# Fitting a helical minibinder to the strands of Metlim_0128

How does a helix take hold of a set of strands? The site we are looking at mixes greasy side chains with charges, hydroxyls and exposed backbone. A binder has to cover the nonpolar parts while offering partners to the polar groups it takes away from water.

Our target is the UPF0235 protein Metlim_0128, from Methanomicrobiaceae: MNLEDAVFKSGTGITITLDVSPGSKKTQFPSGYNEWRKAILCRISAPPVDGKANKEIERAVSDFFSIPKRNVSIISGQTSSLKRVLIEGIEPDRAVELLKSSINK

We start from this minibinder of 89 residues: SNGLSPEEQADKRRQLRIQREISRATDQMLDVAHALQIDDIEMVRKLKSYIKQVQGAKNAKELEKVLKDLLKALDQFLVKALAIQAAAQ

Predicted starting complex, target first:
């Protein structure tokens, strides 16, 4: 599992690549890793193509990393299941550590 | 939503097309930066600013303005990236 392929140093934080799956009863981030797509899996209840889905993702990512929501921004893929998210205030190595710990449980 | 005129519906469809173009340009900047290991703090700051402008846009014309600014930033970034790559040879 090469989570480093989905986590990049960007400004004062990181950019991560998400593959978003709709229709879940319960929001889950992270919900796994897809080596083929080099993307962290995220499950949400709303369709990934509207603003409700994007707010759900920002909240879930904010909660997981313990980073204020204002420091979490979807910078690409606003209307797509494959999204890129900027997270300010965390280093790549720390983020990879947290993600690996959560996914390997 | 319910009550949208044909003109408003056409504008919404155009907004979606422009948002996809914004994402493609953003992805190109990020892909090039990651491939060449460029950590450009100013590029990231501009991208965050453009996304705030996208969120505040009321119609397709406002989104088109953001896209034009982003494409100019992409062109400037690609010139910089090519120069960095050439210097590394």
């Amino acid at each position: 599992m090469n989570l480093e392929d989905a986590v990049f140093k960007s400004g004062t934080g990181i950019t991560i690549t998400l593959d978003v799956s709709p229709g879940s009863k319960k929001t889950q981030f992270p919900s796994g890793y897809n080596e083929w797509r080099k993307a962290i899996l995220c499950r949400i209840s709303a369709p990934p193509v509207d603003g409700k889905a994007n707010k759900e993702i920002e909240r879930a990512v904010s909660d997981f990393f313990s980073i204020p929501k204002r420091n979490v921004s979807i910078i690409s893929g606003q209307t797509s299941s494959l999204k890129r998210v900027l997270i300010e205030g965390i280093e790549p190595d720390r983020a990879v550590e947290l993600l690996k710990s959560s996914i390997n449980k | 939503s319910n009550g949208l005129s044909p003109e408003e519906q056409a504008d919404k469809r155009r907004q979606l097309r422009i948002q996809r173009e914004i994402s493609r340009a953003t992805d190109q900047m990020l892909d090039v930066a990651h491939a060449l290991q460029i950590d450009d703090i100013e590029m990231v700051r501009k991208l965050k600013s453009y996304i705030k402008q996208v969120q505040g846009a009321k119609n397709a014309k406002e989104l088109e303005k953001v896209l034009k600014d982003l494409l100019k930033a992409l062109d400037q970034f690609l010139v910089k990236a090519l120069a960095i790559q050439a210097a590394a040879q």

Every structure and binding outcome here is a computed prediction, and none comes from an experiment.

In the starting model, the binder's helix 1 runs from target Thr79, past Ser76, Ile75 and Arg84, to Phe8. A binder loop then meets target Gly11, and helix 2 returns across target Leu86, Glu88 and Ile75. Each step makes one mutation in the best binder so far, which I call the template.

## Along the target's Ile75 to Thr79 stretch

We begin in helix 2 with p.Gln55Asn, at a glutamine that has no lasting contact with the target. Predicted affinity rises, and this variant becomes the template. The shorter amide just grazes target Gln78. Elsewhere, binder Gln19 settles against target Thr79, while binder Lys48 leaves target Leu86 and hydrogen bonds to the backbone of target Arg70. The benefit may come from this small reseating.

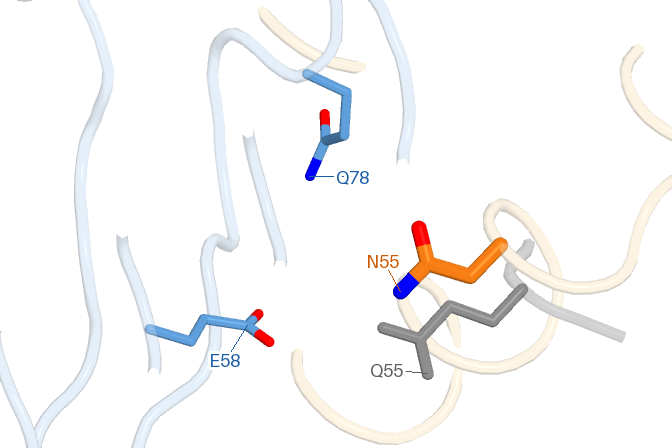
The p.Gln55Asn site, with the old side chain in gray, the new one in orange, and target Glu58 and Gln78 in blue. In every panel, a dashed line is a polar contact in that particular model; the discussion ignores those that don't recur across predictions.

Now take p.Ser23Leu in helix 1, where the serine hydrogen bonds to the backbone of target Gly77. The mutation is predicted to destabilize the complex severely, and the binder can no longer be placed with confidence. Leucine has no hydroxyl and is probably too bulky for so close an approach.

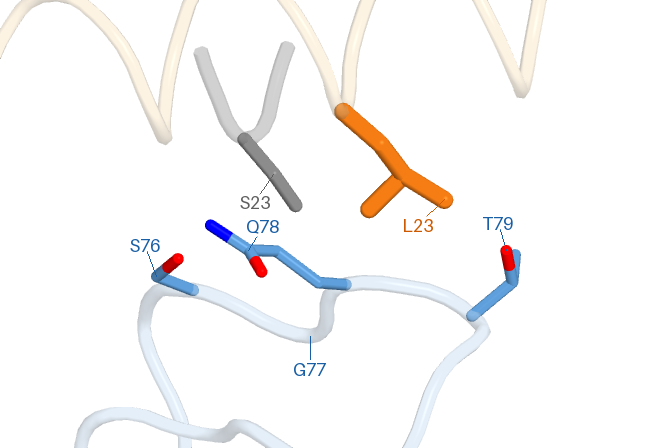
Mutation p.Ser23Leu beside target Ser76, Gly77, Gln78 and Thr79.

One turn along, p.Thr26Gly removes a side chain that rests on target Ser76. Predicted affinity falls sharply. Glycine holds no stable contact, binder Leu16 and Gln19 come away from target Thr79, and the bond from binder Ser23 to target Gly77 disappears. Lost packing and a more flexible helix could both contribute.

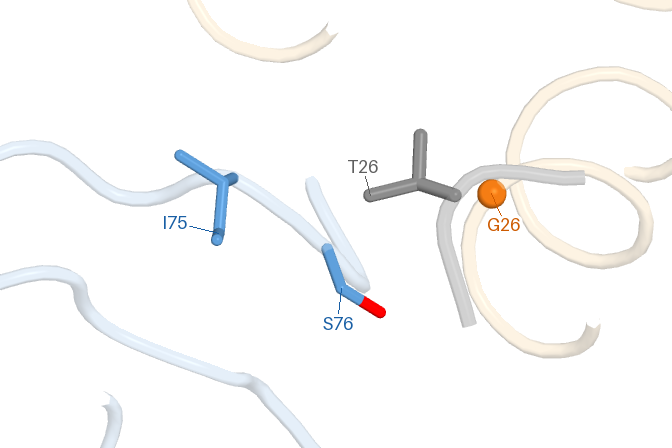
Mutation p.Thr26Gly with target Ile75 and Ser76.

With p.Leu30Ser, we replace a leucine lying against target Ile75 and Arg84. The result is a large predicted loss. There is no reliable bound arrangement to inspect, but a small hydroxyl presumably cannot cover the isoleucine and the arginine's hydrocarbon stem as leucine does.

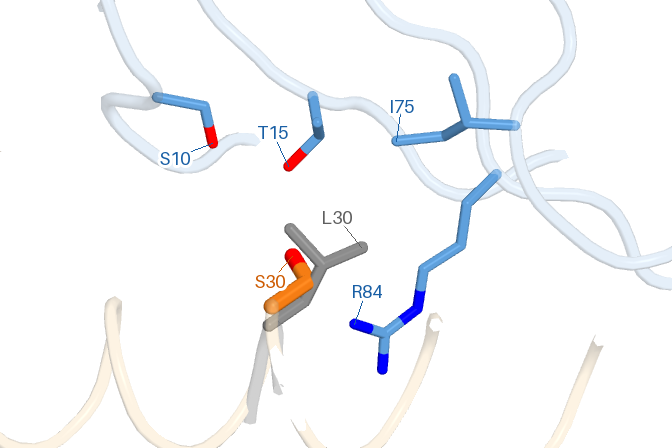
Mutation p.Leu30Ser, laid onto the template's pose, with target Ser10, Thr15, Ile75 and Arg84.

## Around the target's Gly11 loop and Arg84

In the binder's loop, Asp39 hydrogen bonds to the backbone of target Gly11. What does p.Asp39Thr do? Predicted affinity is essentially unchanged, so the template stays. Threonine gives up the hydrogen bond and leans on target Lys9, apparently an even trade.

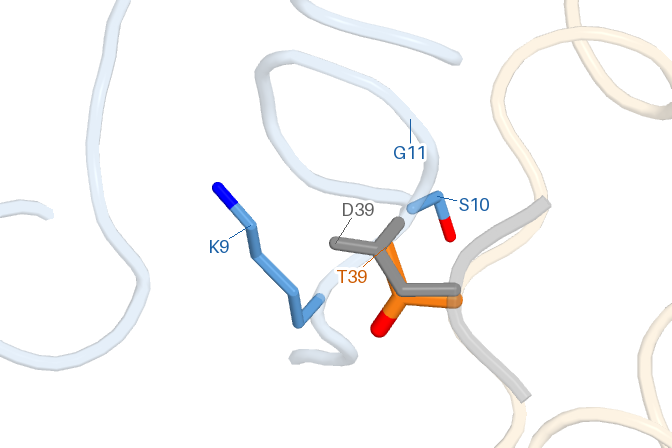
Mutation p.Asp39Thr near target Lys9, Ser10 and Gly11.

Back in helix 1, p.Asp31Pro replaces an aspartate that forms a salt bridge with target Arg84. This variant is predicted to bind far worse. Proline still touches the arginine, but it has no charge and tends to distort helices. That may be why the helix loses its packing against target Thr79, and why target Gly77 now bonds to binder Asp27 in place of Ser23.

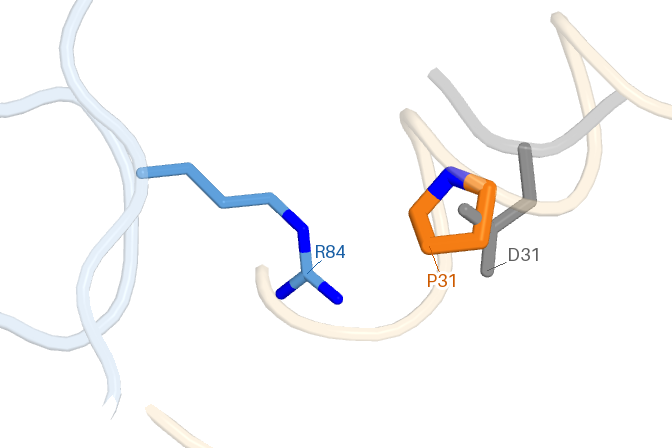
Mutation p.Asp31Pro opposite target Arg84.

The next step is p.His34Gln, at a histidine that sits against target Phe8. Predicted affinity holds about level, and we keep histidine. Glutamine preserves that packing and adds a hydrogen bond to target Arg84. An extra bond need not pay, perhaps because both partners must give up water to make it.

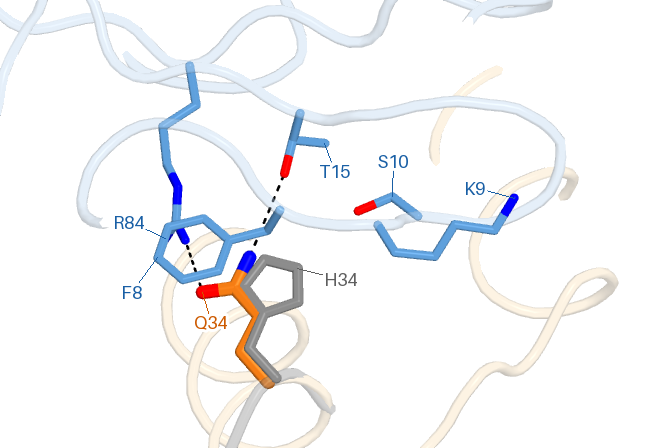
Mutation p.His34Gln among target Phe8, Lys9, Ser10, Thr15 and Arg84.

Early in helix 2, p.Ile41Phe changes a residue in contact with target Gly11. There is no clear predicted gain or loss, and isoleucine stays. The ring reaches target Thr12 as well as Gly11, while binder Lys48 loses its bond to target Arg70. Those effects may cancel.

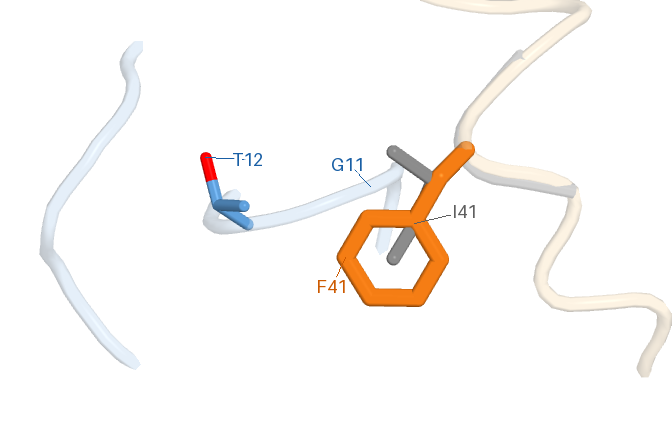
Mutation p.Ile41Phe with target Gly11 and Thr12.

## Across the site, from target Gln78 to Gly11

We return to position 55 with p.Asn55Ser, where the asparagine only brushes target Gln78. Predicted affinity is much lower. Serine makes no persistent contact, and binder Lys48 swaps its bond to target Arg70 for packing against target Leu86. Asparagine may have a reach that neither glutamine nor serine matches, although these modest contact changes do not explain so large an effect.

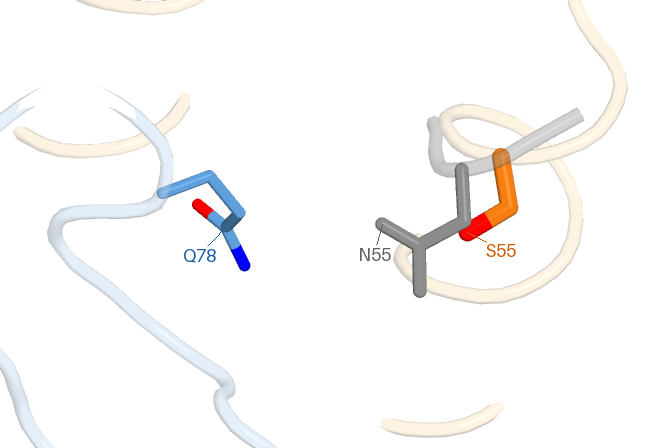
Mutation p.Asn55Ser near target Gln78.

In the loop, p.Asp39Gln puts a longer, neutral amide in place of the aspartate bonded to target Gly11. The variant is predicted to bind about as well as the template, which we retain. Like threonine, glutamine exchanges the backbone bond for contact with target Lys9, seemingly to no net effect.

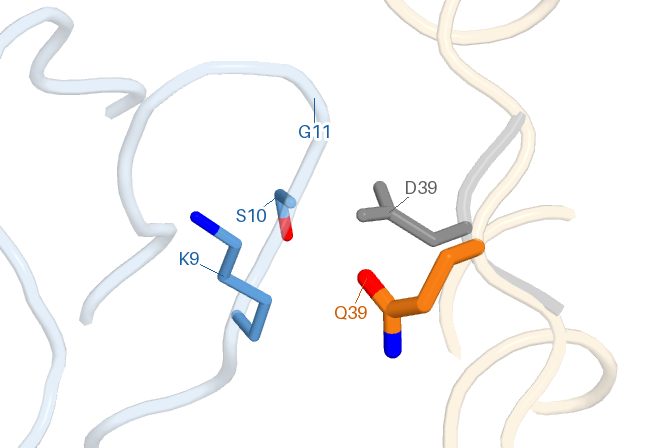
Mutation p.Asp39Gln alongside target Lys9, Ser10 and Gly11.

Now consider p.Asp31Trp, which places a large aromatic ring where aspartate pairs with target Arg84. Predicted affinity falls steeply. Tryptophan finds no steady partner, and the bond to target Gly11 shifts from binder Asp39 to Asp40. Both proline and tryptophan remove the salt bridge, which suggests that the charge pair matters here.

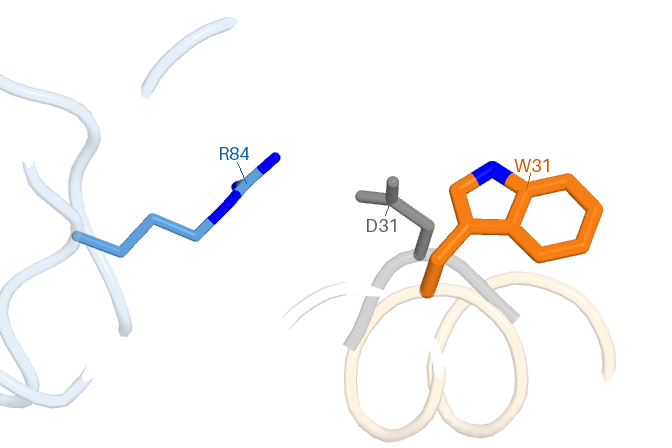
Mutation p.Asp31Trp with target Arg84.

With p.Asp39Asn, the aspartate that bonds to target Gly11 keeps its shape and sheds its charge. This mutation is predicted to stabilize the complex, and it joins Asn55 in the template. Asparagine retains the backbone bond and also nestles against target Ser10, while binder Lys48 regains target Leu86. Neutrality alone seems insufficient, given threonine and glutamine. The likely advantage is a neutral group of the length needed to keep that bond.

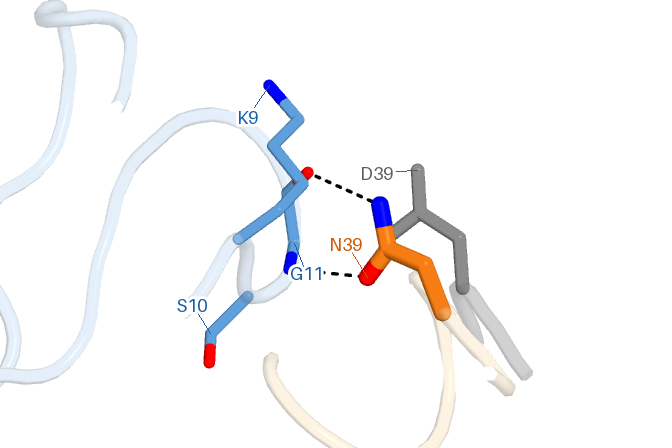
Mutation p.Asp39Asn beside target Lys9, Ser10 and Gly11.

## The nonpolar contacts at target Ile75 and Phe8

Binder Ile51, in helix 2, lies against target Ile75, and p.Ile51Leu simply moves its branch point. Predicted affinity is lower. Leucine only skims target Ser73, Ile74, Ile75 and Gln78, and the binder loses its contacts with target Thr79 and Arg70. The altered shape may nudge both helices out of position.

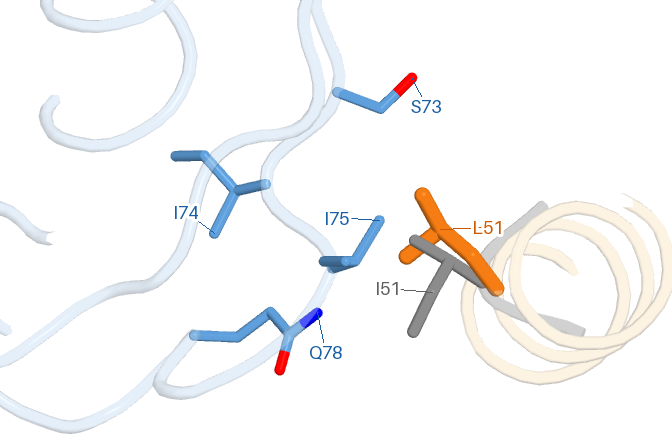
Mutation p.Ile51Leu with target Ser73, Ile74, Ile75 and Gln78.

What about p.Ile51Trp, at the same contact with target Ile75? It is predicted to bind worse than the template. Tryptophan presses on target Ile74, Ile75 and Gln78 and hydrogen bonds to the Ile74 backbone, but binder Gln19 parts from target Thr79. Plausibly, accommodating the ring costs more than its contacts return.

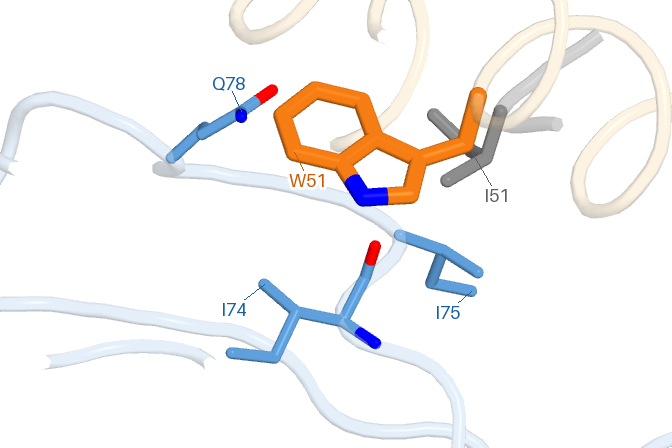
Mutation p.Ile51Trp near target Ile74, Ile75 and Gln78.

In helix 1, p.His34Tyr offers target Phe8 a different ring from the histidine that touches it. Predicted affinity hardly moves, so histidine remains. Tyrosine makes the same contact, and binder Asn39 adds packing against target Gly11. With histidine, glutamine and tyrosine all comparable, this position appears tolerant.

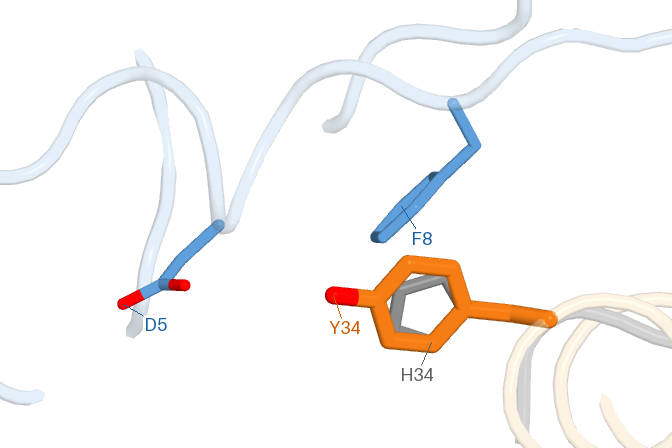
Mutation p.His34Tyr with target Asp5 and Phe8.

Then p.Ile51Ala trims the isoleucine resting on target Ile75 to a methyl group. We get a predicted gain, and alanine enters the template. It still reaches target Ile75, so the contacts alone do not explain the result. Taken with leucine and tryptophan, it suggests that space is tight here, and alanine's preference for helices may also help.

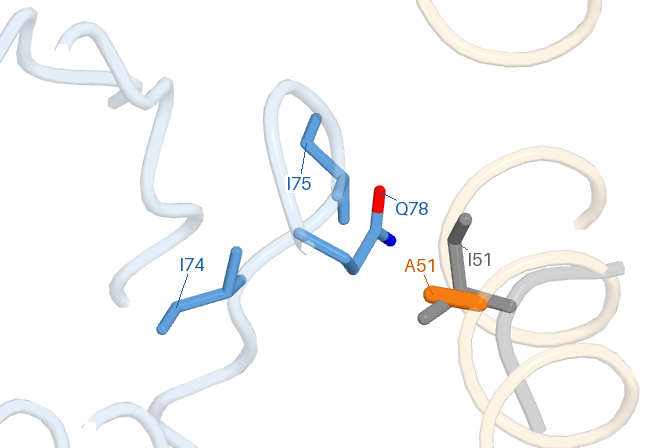
Mutation p.Ile51Ala beside target Ile74, Ile75 and Gln78.

## The interface as a whole

The best design of the series carries p.Asp39Asn, p.Ile51Ala and p.Gln55Asn. Its interface is modelled with confidence, and its predicted affinity is far higher than that of the start.

Here is its sequence: SNGLSPEEQADKRRQLRIQREISRATDQMLDVAHALQINDIEMVRKLKSYAKQVNGAKNAKELEKVLKDLLKALDQFLVKALAIQAAAQ

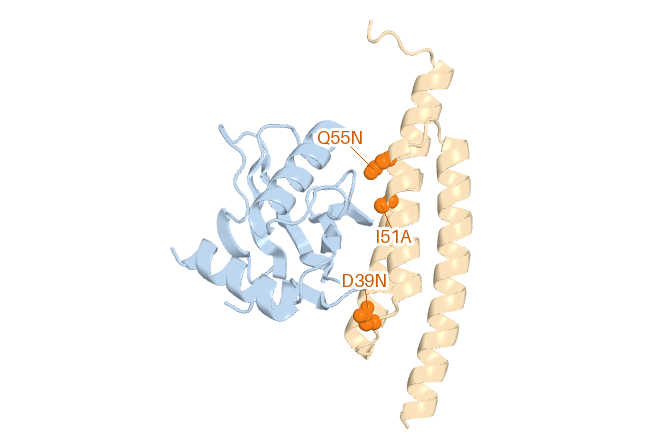
The whole final complex, with the target in pale blue, the binder in pale orange, and side chains that differ from the start as orange spheres.

So what does this target want from a binder? Along helix 1, the predictions favor a small hydroxyl at position 23 for the backbone of target Gly77, threonine at 26 against target Ser76, a sizeable nonpolar side chain at 30 over target Ile75, and a carboxylate at 31 facing target Arg84. Binder Asp27 and Lys48 also form modelled salt bridges, with target Arg84 and Glu88 respectively, though no step tests them.

Around that core, the predictions favor short neutral amides at binder positions 39 and 55 and a small nonpolar residue at 51, while 34 and 41 accept the alternatives tried. They argue against bulk at 23, glycine at 26, a small polar residue at 30, proline or tryptophan at 31, leucine or tryptophan at 51, and serine at 55.